Q: How does a binder grip a site where oily side chains lie among acidic and basic ones, given that covering a charge without offering it a partner is costly? The site spans helices and strands of Rpo11, a DNA-directed RNA polymerase subunit from Thermoplasmata, and the binder is a nanobody.

Target: MEIRKIKSTSNQLELEITGEDETLLNPITRVLLRYDDVEYASIIVDHPTSDKRRLYIRMKKGSSRDPITALEEAIKEARGELEDFREQFQKNKTA

Starting nanobody: QVQLVESGGGLVQVGGSLRLSCVVSGSISLLLTMGWYRQAPGKRREMVADILLSGTAYYAGSVKGRFTISRDNAKKTSYLQMNNVKPEDTGVYYCRLLQLGDYWGQGTQVTVSS

Structure prediction before any mutation:
């Protein structure tokens, strides 16, 4: 699996992902859409028979978190490392 | 294709210091979260530290204030600086790269002697 940046700004991220389909990407997108500072997140399939997918993330105006950070936190949450991550994440966020 | 290689493990005295390194090789240009996990004999593999691409770091409570994770994105390398080590830090230390899937290193032994 490879990840390539197509677009990366302070509030937008578009990635090309090779070797994965929607099965692994959908849980991540669902987590992203639950965040208060995420405006939009989606998986784009240009050709269903291709092994390439595009992941697009847009942060809300005024968000202090960049979309790559949001993605990394969503991946951790979706993979079920929630007990240790939640405990650590809450401590670091309130500090 | 993608390989993670740990180095820097070994024997260290209680209260001493050790630095672990993990180099990621292969055709990969964007590395997301890098981390270190450890496994003591008879125990489950546990998180030690994670570091995001931004440099934000998270630590297990048992190592906060003693261990520091860092990364060099140009070298595709993460580092774990272990200070004031304790016997409970003994175990096999694994490098982790968390993309959309997991990649793990082979592990490097750290043994804390009294």

A: It has to match both shape and chemistry. All the structures here are models, and the binding outcomes are predicted from them rather than measured. Numbering runs sequentially along each chain, with no antibody scheme. Swaps are always in the binder, and each candidate is compared with the baseline, the best design so far.

Q: What does D102E do? The binder's D102, in CDR3, forms a salt bridge with the target's R79.

A: Predicted affinity rises, and E102 joins the baseline. The glutamate keeps the bridge and also lies against R79, though it nears the target's like-charged E81. Its extra methylene probably lets it meet the arginine more snugly.

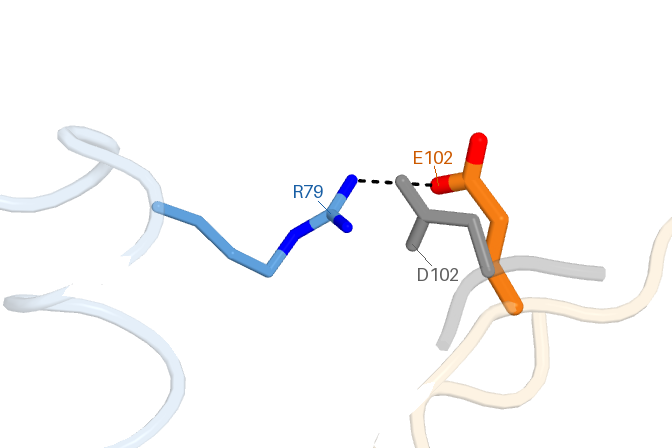
The D102E swap beside the target's R79, with the old side chain gray, the new one orange and target residues blue. The close-ups each come from a single predicted structure, whose polar contacts are dashed; the discussion ignores those that don't recur across predictions.

Q: And L100F? This CDR3 leucine sits among the target's M1, I17, L25, I28 and I75.

A: It gives a predicted gain and is carried forward. Phenylalanine keeps those neighbors and adds the target's I3, L24, L55 and L71. The larger ring seems to fill a hydrophobic pocket between helices and strands that leucine only partly occupies.

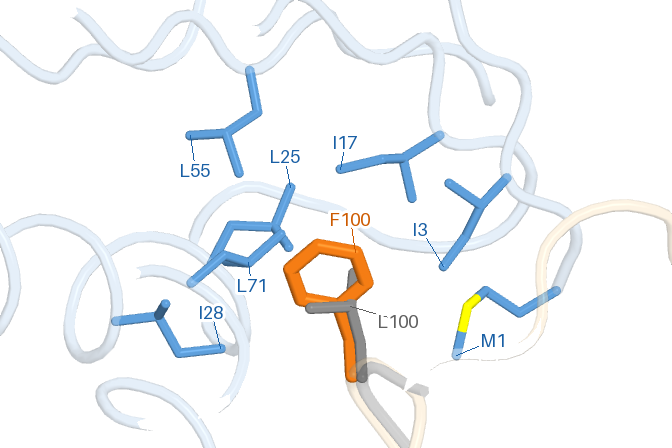
L100F with the target's M1, I3, I17, L25, I28, L55 and L71.

Q: What about D50N, G101L, E102Y and Y103P together? D50 in CDR2 pairs with the target's K76, and E102 with its R79. G101 and Y103 in CDR3 graze the target's M1, and G101 also its L24.

A: The predicted loss is large, so the baseline stands. The binder shifts, and although L101 meets the target's T23 and L24, N50 only brushes K76, while Y102 and P103 find no lasting partner. Losing both salt bridges is a plausible cause, but no single swap can be blamed.

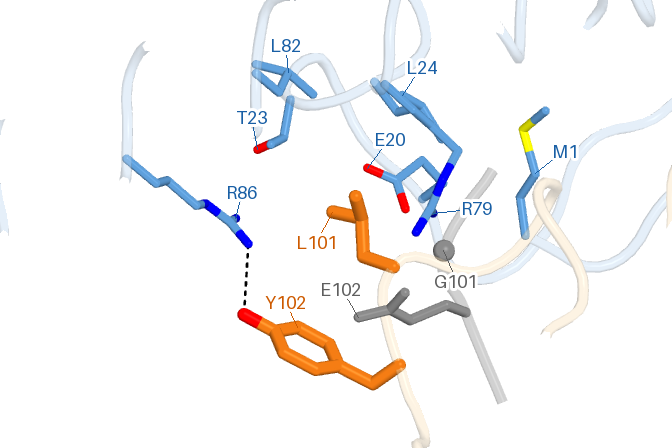
G101L and E102Y with target residues including M1, T23, L24 and R79.

Q: How does R96P fare? The binder's R96, at the base of CDR3, forms a salt bridge with the target's E81 but sits near its positive K76 and R79.

A: Predicted binding is reduced, and R96 stays. Proline makes no sustained contact, the pose moves, and the binder's L98 leaves the target's I75. Any relief from repulsion may be outweighed by the lost bridge or by proline's constraint on the backbone.

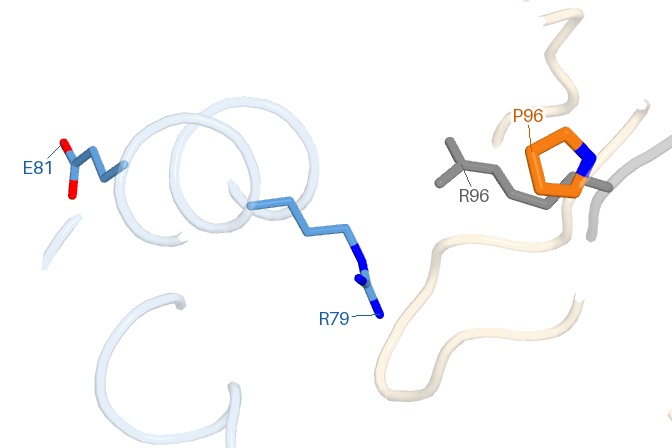
R96P with the target's R79 and E81.

Q: In CDR2, L53 rests against the target's I68, and its backbone hydrogen-bonds to the target's E72. What happens with L53Y?

A: Predicted binding is unchanged, so the baseline keeps leucine. Tyrosine preserves both interactions, and the ring apparently adds little in this setting.

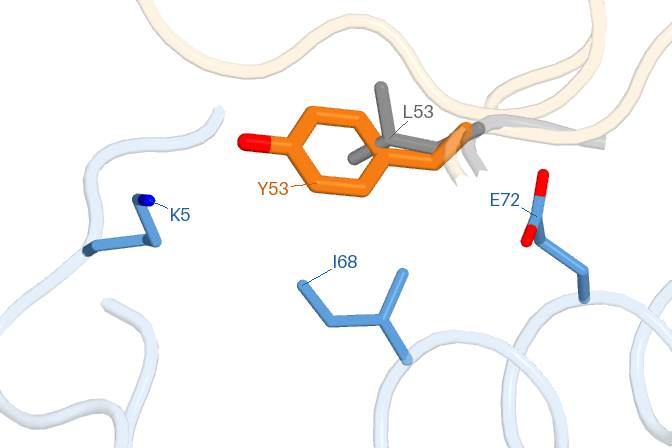
L53Y with the target's K5, I68 and E72.

Q: And L53H, replacing the same leucine beside the target's I68 and E72?

A: Predicted affinity holds level, and the swap is not adopted. Histidine also touches I68 and keeps the backbone bond to E72. That bond needs no particular side chain, which may explain the tolerance.

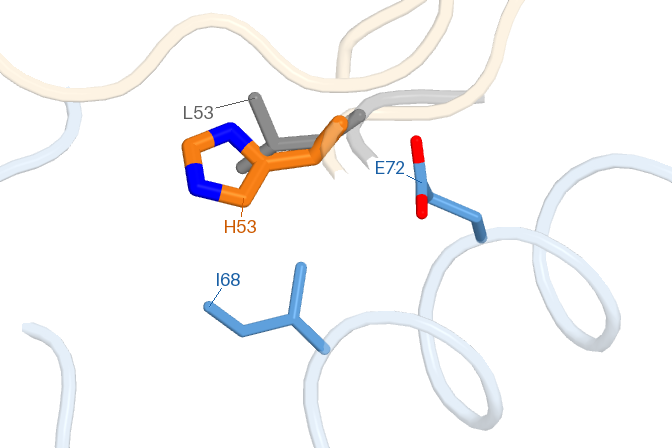
L53H with the target's I68 and E72.

Q: Suppose I28T, L53S, S54D and E102D come together. The binder's I28, in CDR1, has no regular partner. L53 contacts the target's I68 and E72, S54 skims its T69 and E72, and E102 pairs with its R79.

A: The set is predicted to impair binding and is dropped. The binder's T28 only grazes the target's first residues. S53 adds a hydrogen bond to E72 but gives up I68, D54 lands near the target's negative D66, and D102 loses the bridge to R79. Glutamate's earlier advantage at 102 suggests that reversal contributes, though the other swaps may too.

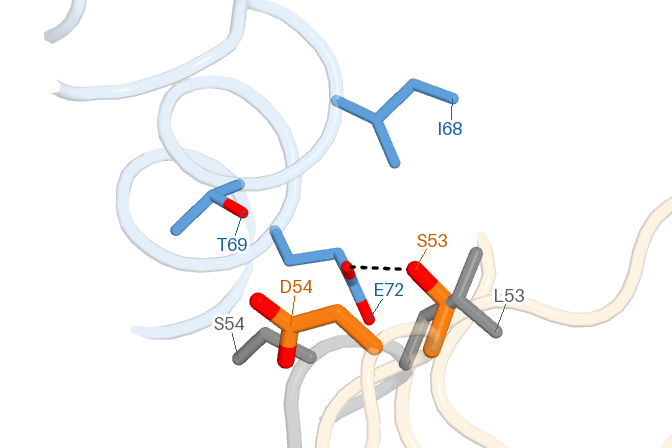
L53S and S54D with the target's I68, T69 and E72.

Q: What does T33Y do? In CDR1, T33 hydrogen-bonds to the target's E72 through both backbone and side chain.

A: Predicted affinity falls sharply, and threonine stays. Tyrosine lies against the target's E72 and K76 and hydrogen-bonds to K76, but both bonds to E72 vanish. The ring is probably too bulky to let the loop sit closely around that carboxylate.

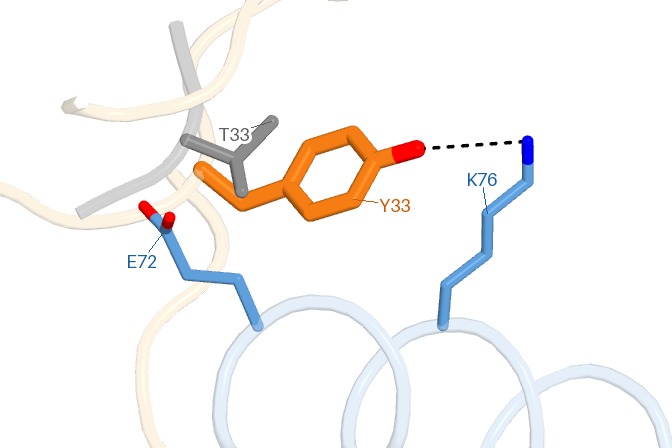
T33Y with the target's E72 and K76.

Q: S27, also in CDR1, hydrogen-bonds to the target's E2. What about S27H?

A: There is no appreciable predicted change, and serine remains. Histidine keeps the bond and leans against E2, but touching more of a flexible, charged side chain may be worth little.

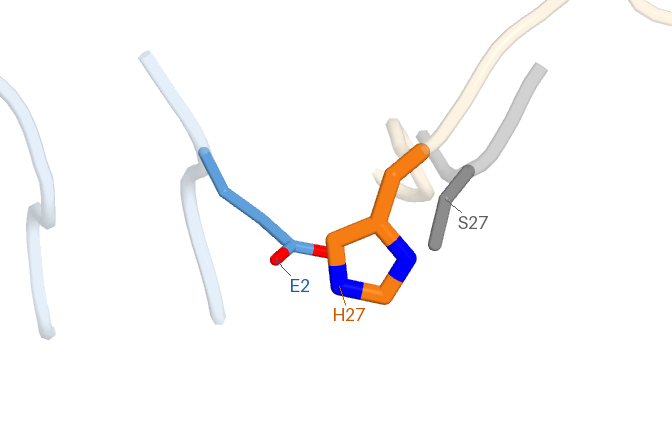
S27H with the target's E2.

Q: And G55L, where the binder's CDR2 glycine has no consistent contact with the target?

A: Predicted binding stays about the same, as does the baseline. Leucine finds no partner either, presumably because it sits outside the interface. A hydrogen bond appears between the binder's S54 and the target's T69, without evident benefit.

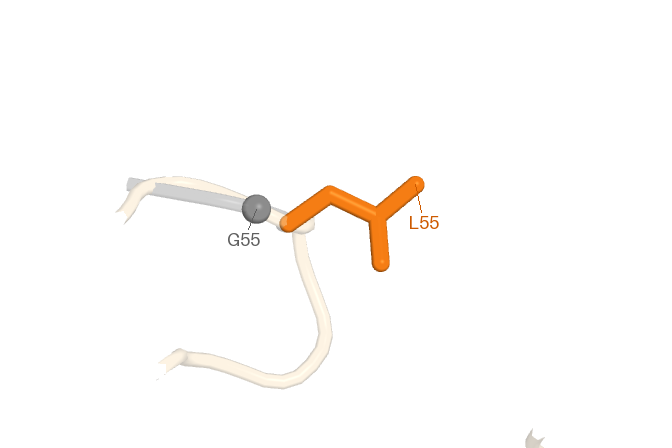
G55L, with no target residue near enough to be drawn.

Q: Q99 in CDR3 lies against the target's M1 and I3. How does Q99I do?

A: It brings a predicted loss and is set aside. Isoleucine touches the same residues, so its own contacts don't explain the result. The binder's L32 does lose touch with I3, hinting that the branched side chain disturbs how the loops fit.

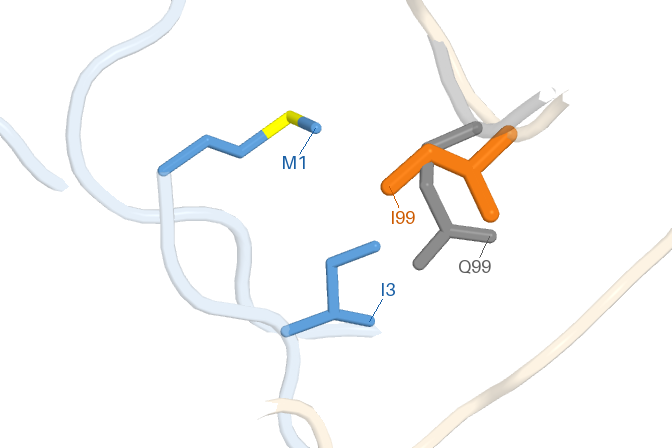
Q99I with the target's M1 and I3.

Q: What about T33L, at the threonine whose backbone and hydroxyl bond to the target's E72?

A: Predicted affinity falls, so T33 is retained. Leucine keeps the backbone bond and touches the target's K76, but cannot replace the hydroxyl's bond. That fits a milder loss than with tyrosine, which forfeits both. With either swap, the binder's R96 also loses its bridge to the target's E81.

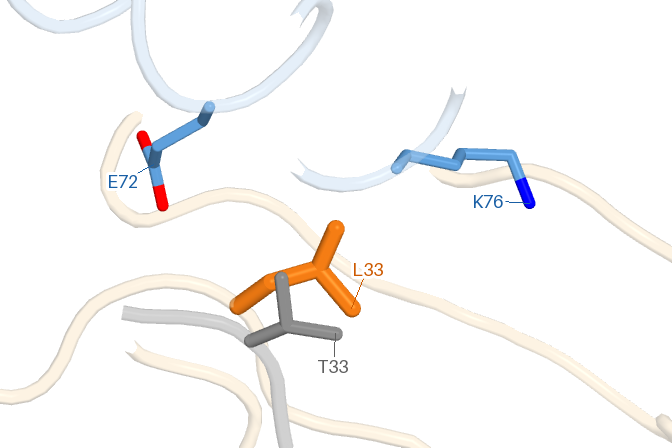
T33L with the target's E72 and K76.

Q: Take I28T, L30I, L52Y and L53Y together. In CDR1, I28 has no stable contact and L30 touches the target's I3 and K5. In CDR2, L52 lies against the target's E72, and L53 meets its I68 and E72.

A: Predicted binding is improved, and all four enter the baseline. The binder's T28 hydrogen-bonds to the target's E2, while I30 keeps leucine's neighbors and bonds backbone to backbone with I3. Y52 spreads over the target's T69, E72 and E73, and Y53 adds a hydrogen bond to K5. CDR1 seems to settle along the target's strand as CDR2 covers more helix. No swap can take the credit individually, and L53Y alone was neutral.

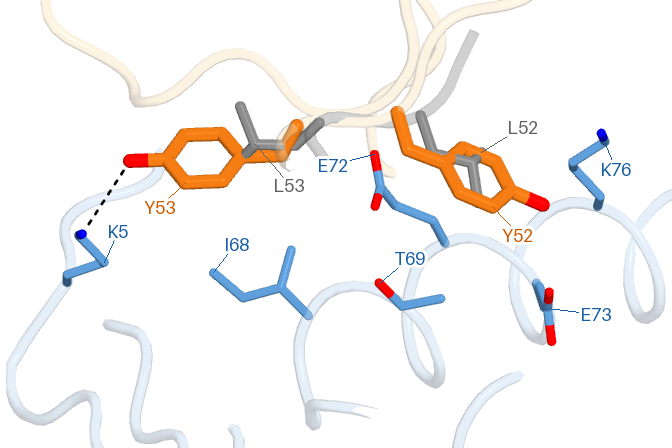
L52Y and L53Y with target residues including K5, I68, T69, E72 and E73.

Q: What follows from S27A, S29N, L98M and E102S? In CDR1, S27 hydrogen-bonds to the target's E2, and S29 to both E2 and the I3 backbone. In CDR3, L98 touches the target's I75 and R79, and E102 pairs with R79.

A: Predicted binding is greatly reduced, and none is kept. A27 and N29 still touch the target but lose those hydrogen bonds, and S102 scarcely reaches R79. M98 keeps leucine's contacts and adds the target's K76. Stripping polar links from both loops probably does the damage, though the swaps cannot be separated.

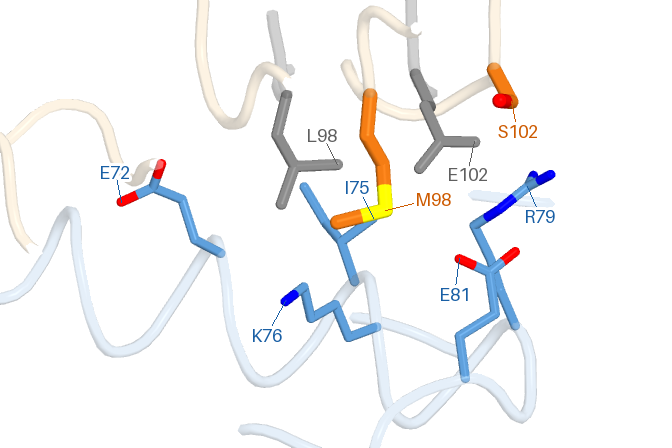
L98M and E102S with target residues including I75, K76 and R79.

Q: How about I30V, Y53L, F100M and G101D? I30 lies along the target's I3 and K5, and Y53 contacts its K5, I68 and E72. F100 occupies the hydrophobic pocket, and G101 grazes the target's M1.

A: The result is a predicted loss, leaving the baseline intact. V30 preserves its contacts, L53 loses the bond to K5, and D101 makes only glancing contact. M100 gains a backbone bond to the target's R79 but no longer reaches its I3, L55 or L71. A less filled pocket would agree with the L100F result, although this candidate does not isolate it.

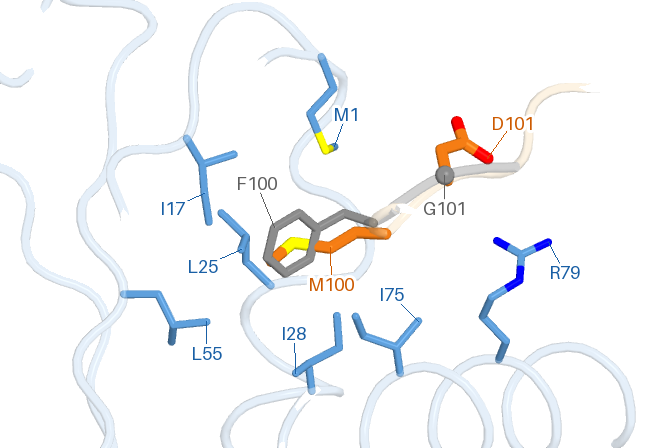
F100M and G101D with the target's M1, I17, L25, I28, L55, I75 and R79.

Q: And L32V? This CDR1 leucine rests against the target's E72.

A: It gives a large predicted loss and is not taken up. The model cannot place this binder reliably, so there are no new contacts to interpret. The shorter, branched valine might leave a gap or unsettle the loop beside T33, but that is conjecture.

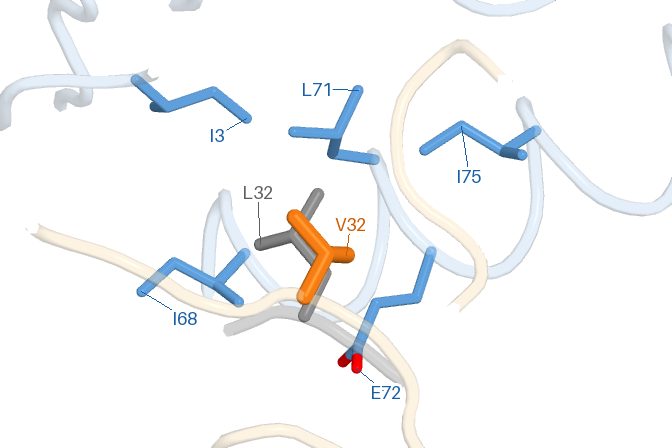
L32V with the target's I3, I68, L71, E72 and I75.

Q: Which design comes out best overall?

A: The one carrying I28T, L30I, L52Y, L53Y, L100F and D102E. Its predicted binding is far better than the starting nanobody's, and its interface is modeled with confidence.

Final nanobody: QVQLVESGGGLVQVGGSLRLSCVVSGSTSILLTMGWYRQAPGKRREMVADIYYSGTAYYAGSVKGRFTISRDNAKKTSYLQMNNVKPEDTGVYYCRLLQFGEYWGQGTQVTVSS

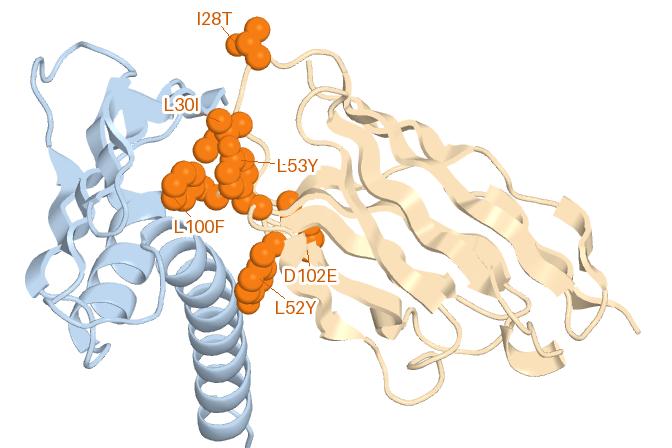
The whole final complex, with the target pale blue, the binder pale orange and side chains that differ from the start as orange spheres.

Q: What does this target want from a binder?

A: The predictions favor a filled hydrophobic pocket with well-matched polar partners around it. At binder position 100, that means phenylalanine reaching the target's L55 and L71. At 102, it means glutamate to pair with the target's R79, and at 33, a small hydroxyl-bearing side chain for its E72. Leucine at 32, arginine at 96 and glutamine at 99 each beat the one alternative tried.

Other preferences rest on grouped swaps: aspartate at 50 for the target's K76, small polar residues at 28 and 29 for its E2, isoleucine at 30 along its strand, and tyrosines at 52 and 53 over its helix. Binder positions 27, 53 and 55 tolerate the single swaps tried, without predicted gain.

The predictions argue against bulk at 33, valine at 32 and proline at 96, and generally against trading a salt bridge or a well-placed hydrogen bond for extra surface contact.